Designing a minibinder against an arrestin-like domain

The binder covered a stretch of beta strands and neighboring loops on an arrestin-like N-terminal domain-containing protein from Anaerolineae. This surface mixed aromatic rings and small side chains with several charged groups.

Target sequence: MSGTHYFEVTTPVSPPLKGGITAEILEEGKPTNYIIRSDKDWSVKVDWFLEGALTDCICGNWCLHLYMESIGPGPEFVLPYGEVRVPLEPCGDGRYSYEIKVRPGTVRPEHCSVPYKLVVALTYRTPVCDKPGPMAGFCELPIIQFYESDKQGT

Starting binder, 68 residues: RSIFQRALEEFFKESKGIEDIEEAQALLREIVLRFLRENGAGSLAAKALAEHFAEYVEEYMEEQRRRQ

Co-folded model of the target and the binder:
Amino acid sequence: MSGTHYFEVTTPVSPPLKGGITAEILEEGKPTNYIIRSDKDWSVKVDWFLEGALTDCICGNWCLHLYMESIGPGPEFVLPYGEVRVPLEPCGDGRYSYEIKVRPGTVRPEHCSVPYKLVVALTYRTPVCDKPGPMAGFCELPIIQFYESDKQGT
Amino acid sequence: RSIFQRALEEFFKESKGIEDIEEAQALLREIVLRFLRENGAGSLAAKALAEHFAEYVEEYMEEQRRRQ
């Protein structure tokens, strides 16, 4: 299973800016088979980049959100709780990474078995005034499900 | 290629005759939302990104209103 990923610069510039975003789900720091234990920590590691000659002129912050959309009756989530801001580094290598950690019990036992569509959204906000800027993207992850470890371990 | 650029192109075609700027902004959000959903963003993520893009171009929408 693979998901769609997309990055857009809404203002055409010359020379052009390009970017990309990918993500993977981790259990205990390792890739998973998309059936996730709800009573343990898991995470989404997000990697993205921005390239082009004008990247050295761009400051501001990247903002990340993980959208967990139930395919069924379960609750929907926007994670992490609280604001994720990753500063742009104009003199850096244009590559960024962040791990969105999800605490045990976020998907409650009564909602295990509900499939979730996960999408990581990335937006750019300007320095100082913190306004939406001309760059955003998303990464669709494979549909996942949760399970609870058998009753004795909770 | 560019979801937002294609959405703007459709918006300019569909917005002919719309003079209410709030109606025009709503149309742009709907077009952007549709394109994002068609490209796999999911419903919640697509709404959030559509709001991001709409807010980004808000000054351009206000400029159209001022041309009255």

All structures and outcomes were computational predictions, and no effect on binding was measured in an experiment. Each mutant was compared with its parent, the best design up to that point.

The first mutant changed A to P at position 45, early in the binder's third helix, and was far inferior by the score. Alanine had rested against target Y67 and V119, whereas the mutant could not be placed reliably. Proline lacks a backbone NH and may have strained the helix locally.

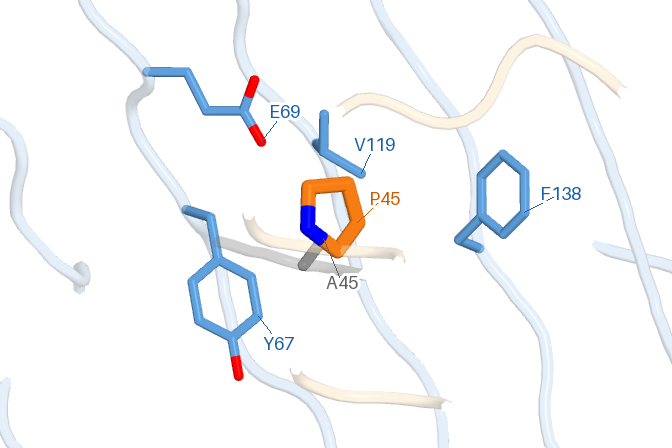
A to P at position 45 near target Y67, V119 and F138, with the old side chain gray, the new one orange and target residues blue. Only one of the repeated predictions is pictured each time, with dashes for its possible hydrogen bonds; the text follows the consensus of the predictions, so the two can differ.

Changing A to G at position 41, in the loop before that helix, gave an inferior score. The alanine methyl had touched target F138, and the mutant's placement was uncertain. Glycine removed that methyl and probably loosened the loop.

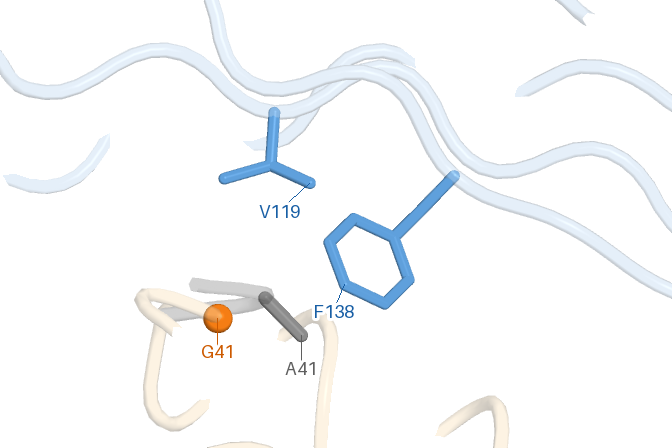
A to G at position 41 near target V119 and F138.

With L to I at position 44, in the third helix, the mutant was inferior. Leucine had lain against target Y67, E69 and E76, with a backbone hydrogen bond to E69. No dependable binding arrangement emerged for isoleucine, whose branch close to the backbone may have fitted less well.

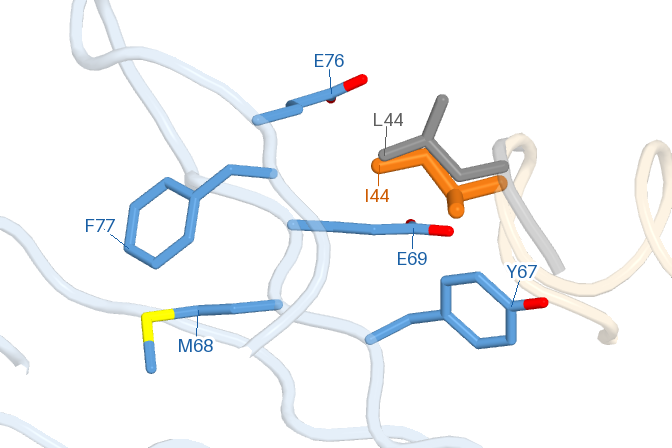
L to I at position 44 near target Y67, E69 and E76.

The next mutant combined L to N at position 44, F to Q at position 53 and E to L at position 55, all in the third helix. It scored as inferior. Binder F53 had covered target T10 and A136, and binder E55 had touched target P132. Making positions 44 and 53 polar plausibly cost nonpolar contact, but the new complex was too uncertain to assign blame.

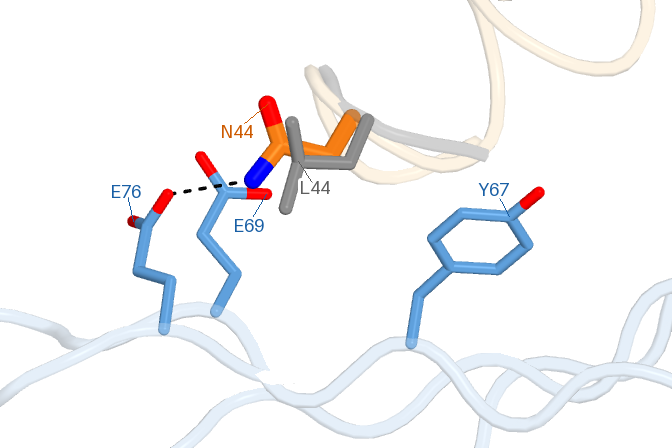
L to N at position 44 near target Y67, E69 and E76.

S to P at position 2, in the opening loop, came with A to Q at position 48 and Y to F at position 56, both in the third helix. This mutant was superior by the score and became the parent. Proline stayed against target E8 without serine's hydrogen bond, and glutamine kept alanine's contact with target Y67. Phenylalanine retained target P132 but lost tyrosine's contacts with G133 and P134 and its hydrogen bond to T11. Meanwhile binder F4 reached target Y6 and A136, and binder E55 formed a salt bridge with target R125. This comparison could not divide the credit.

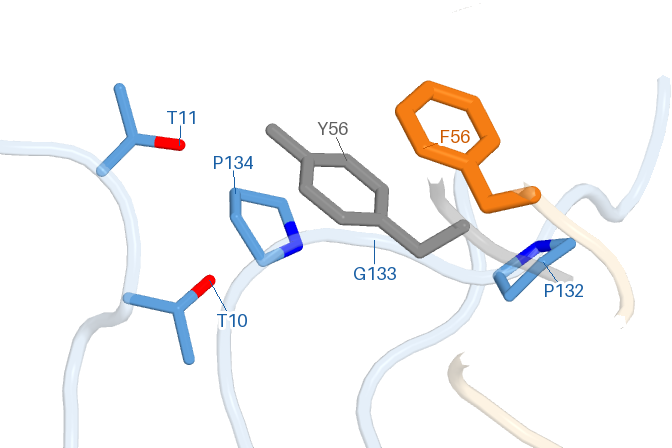
Y to F at position 56 near target T11, P132, G133 and P134.

L to M at position 49, midway along the third helix, proved inferior. Leucine had met target A121 and F138, while methionine reached T123, A136 and G137 instead. Its longer, flexible chain apparently filled the original site less well.

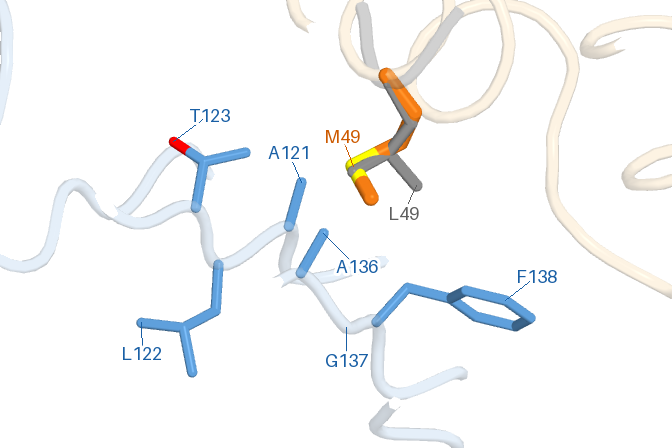
L to M at position 49 near target A121, T123, A136 and F138.

Pairing F to V at position 4, in the first helix, with F to N at position 56 produced a superior mutant, and both mutations were kept. Valine held on to target E8 and T10 but no longer reached Y6 or A136. Asparagine stayed against target P132 and added a hydrogen bond to its backbone. Among backbone hydrogen bonds, binder N39 gained one to target T4, while binder I3 lost its bond to target Y6.

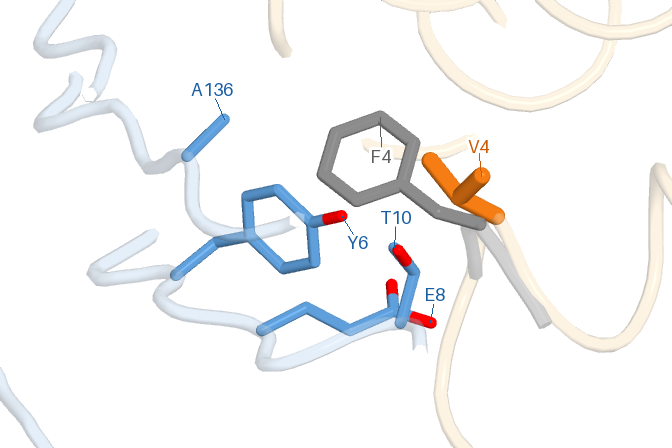
F to V at position 4 near target Y6, E8, T10 and A136.

A mutant with P to S at position 2, N to A at position 39 in the second helix, and Q to A at position 48 was inferior. Serine recovered its hydrogen bond to target E8, but binder A39 lost the bond to target T4 and only grazed the surface. Position 48 still touched target Y67. Any of these mutations could have contributed.

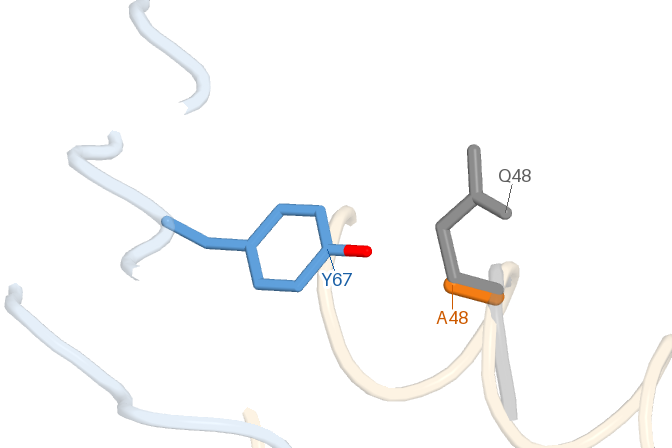
Q to A at position 48 beside target Y67.

A to D at position 45 together with L to I at position 49 was far inferior by the score. The parent residues had faced target Y67, V119, A121 and F138, and the mutant had no trustworthy placement. Burying a charge against this largely nonpolar patch would be costly, although isoleucine may also have hurt.

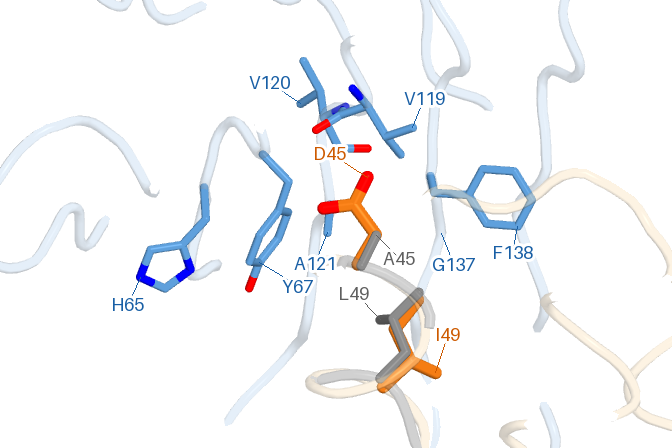
A to D at position 45 and L to I at position 49, overlaid on the parent's pose near target Y67, V119, A121 and F138.

For L to G at position 49, the score was far inferior. Where leucine had covered target A121 and F138, glycine hardly reached F138. The binder shifted, gaining backbone hydrogen bonds to target Y6 and E140 while losing contacts with E8 and T4. An emptied site and a less stable helix were both likely causes.

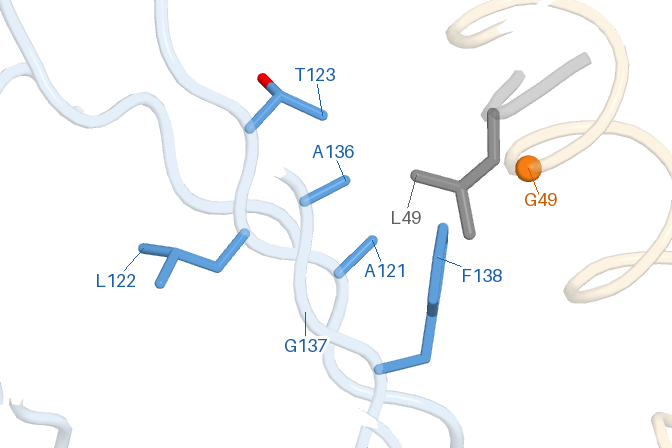
L to G at position 49 near target A121 and F138.

F to M at position 53 made a far inferior mutant. Methionine kept the contact with target T10 but lost A136, suggesting that a broad, rigid ring was better at spanning these small residues.

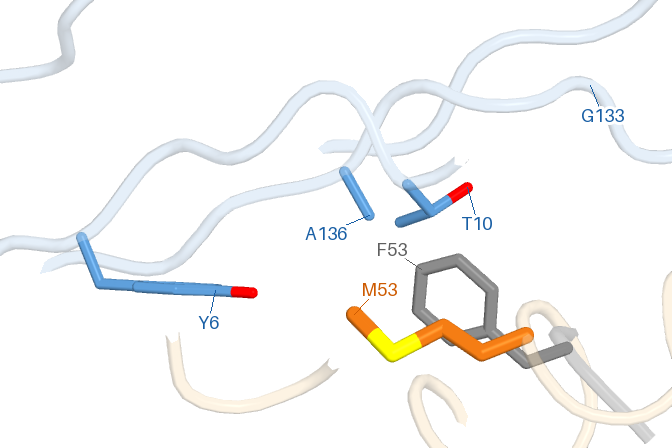
F to M at position 53 near target T10 and A136.

Another mutant carried L to Y at position 44, A to V at position 45 and H to S at position 52, all in the third helix. It was far inferior to the parent. Tyrosine made hydrogen bonds to target E69 and E76, and valine added contact with target F138. However, histidine had lain against target T123 and P132 and bonded to the backbone of G133, whereas serine scarcely reached this region. Binder L49 also lost target A121. The histidine loss was a plausible cause, but it was not isolated.

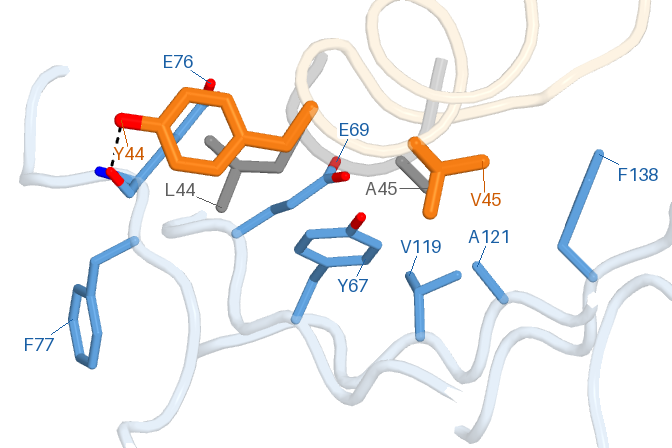
L to Y at position 44 and A to V at position 45 near target Y67, E76, V119 and F138.

On its own, P to S at position 2 was inferior. Serine replaced proline's packing against target E8 with a hydrogen bond. Proline may have helped by stiffening the approach to the first helix, which could explain part of the earlier gain when it was introduced.

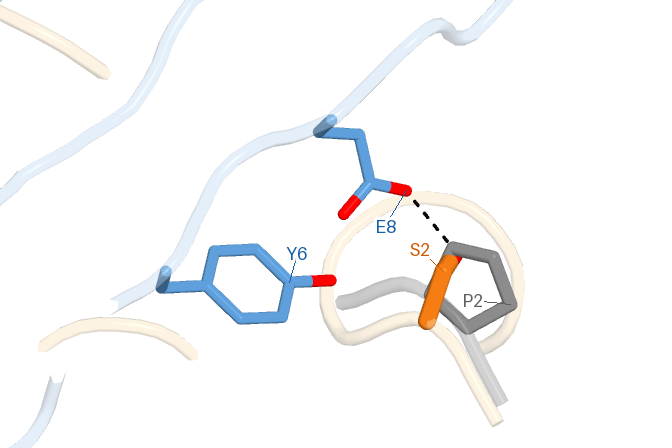
P to S at position 2 near target Y6 and E8.

V to F at position 4 was superior by the score and was carried forward. The ring regained target Y6 and A136, probably filling space that valine had left open, and binder I3 recovered its backbone bond to Y6. The earlier paired gain therefore appeared to come from binder N56. Its hydrogen bond to target P132 disappeared here, as did backbone bonds to target T4 and K117, so the contacts left its advantage unexplained.

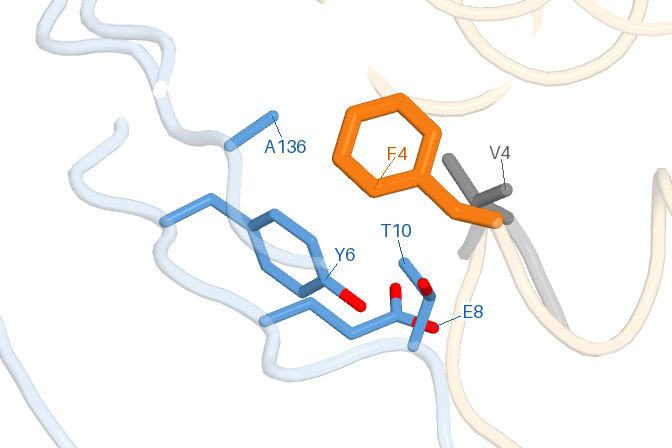
V to F at position 4 near target Y6, E8, T10 and A136.

Combining L to H at position 44 with H to Q at position 52 gave a far inferior score. Binder H44 added hydrogen bonds to target E69 and E76. Binder Q52 bonded to target T123 and R125 but gave up P132 and G133, and binder F53 lost target A136. The new polar contacts apparently failed to compensate, though neither mutation was tested alone.

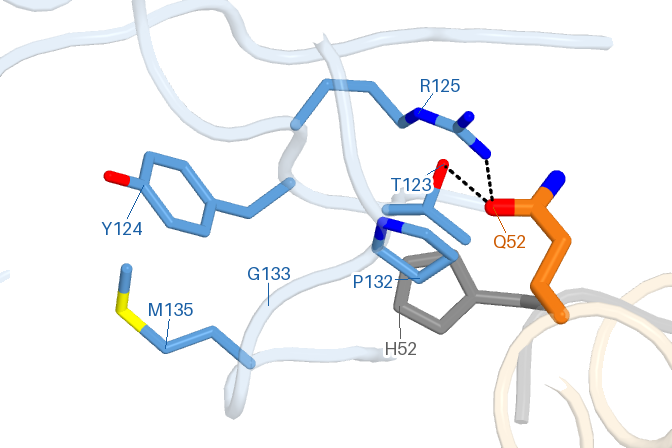
H to Q at position 52 near target T123, R125, P132 and G133.

S to R at position 43, at the start of the third helix, yielded a superior mutant that became the parent. The backbone hydrogen bond to target E69 remained, and arginine added a salt bridge to target E76. A long, positive side chain probably suited this acidic edge. Binder Q48 also gained target A121, while binder A45 lost target Y67.

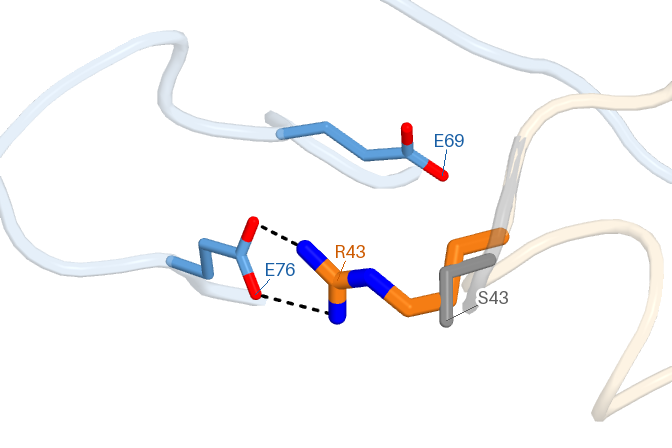
S to R at position 43 near target E69 and E76.

A to P at position 45, Q to H at position 48 and Y to F at position 60, all in the third helix, were together inferior by the score. Proline touched target Y67 as well as V119, so it could be accommodated in this background. Histidine added a hydrogen bond to target H65 but lost glutamine's contact with A121. Position 60 made no consistent target contact either way. The contacts did not single out a cause.

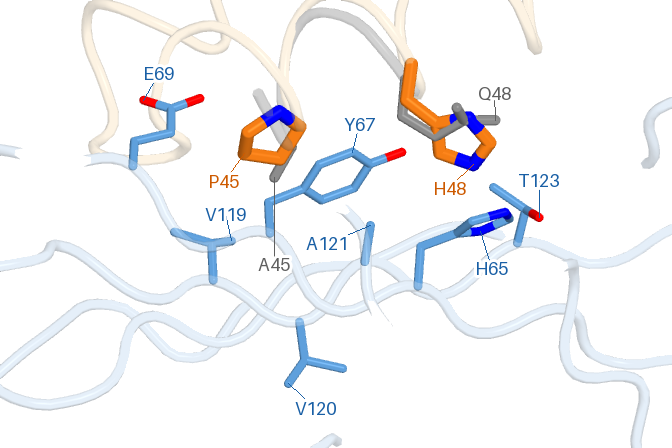
Q to H at position 48 and A to P at position 45 near target H65, Y67, V119 and A121.

The best design overall carried S to P at position 2, S to R at position 43, A to Q at position 48 and Y to N at position 56. It was far superior to the start by the score, and its interface was predicted with confidence.

Final binder: RPIFQRALEEFFKESKGIEDIEEAQALLREIVLRFLRENGAGRLAAKQLAEHFAENVEEYMEEQRRRQ

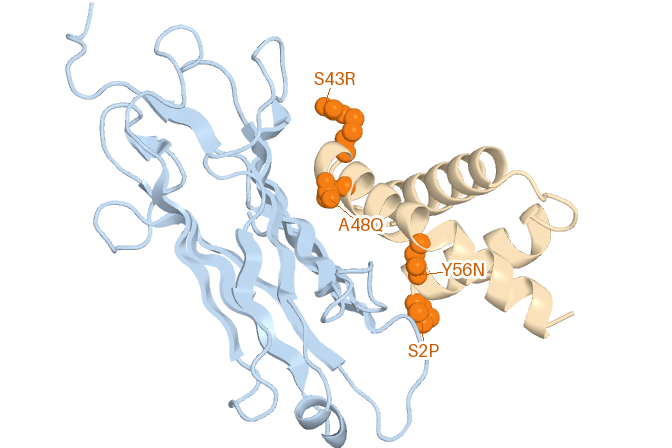
The final complex, with the target pale blue, the binder pale orange and side chains that differ from the start as orange spheres.

For this target, the predictions favored nonpolar packing at the center: binder L49 against target A121 and F138, small alanines at binder positions 41 and 45, and binder L44 against target Y67. Aromatic rings at binder positions 4 and 53 suited target T10 and A136. Proline was preferred at position 2, just before the binder backbone bonded to target Y6 and E8. Around the edges, the favored design placed binder R43 by target E76, Q48 by Y67, E55 by R125, and H52 and N56 by P132, with Q48 and E55 less firmly supported.

The predictions argued against glycine at binder positions 41 and 49, methionine at 49 and 53, proline at 45 and, less certainly, a charge there. Every mutant that replaced binder L44 or H52 was inferior, even when it made new hydrogen bonds.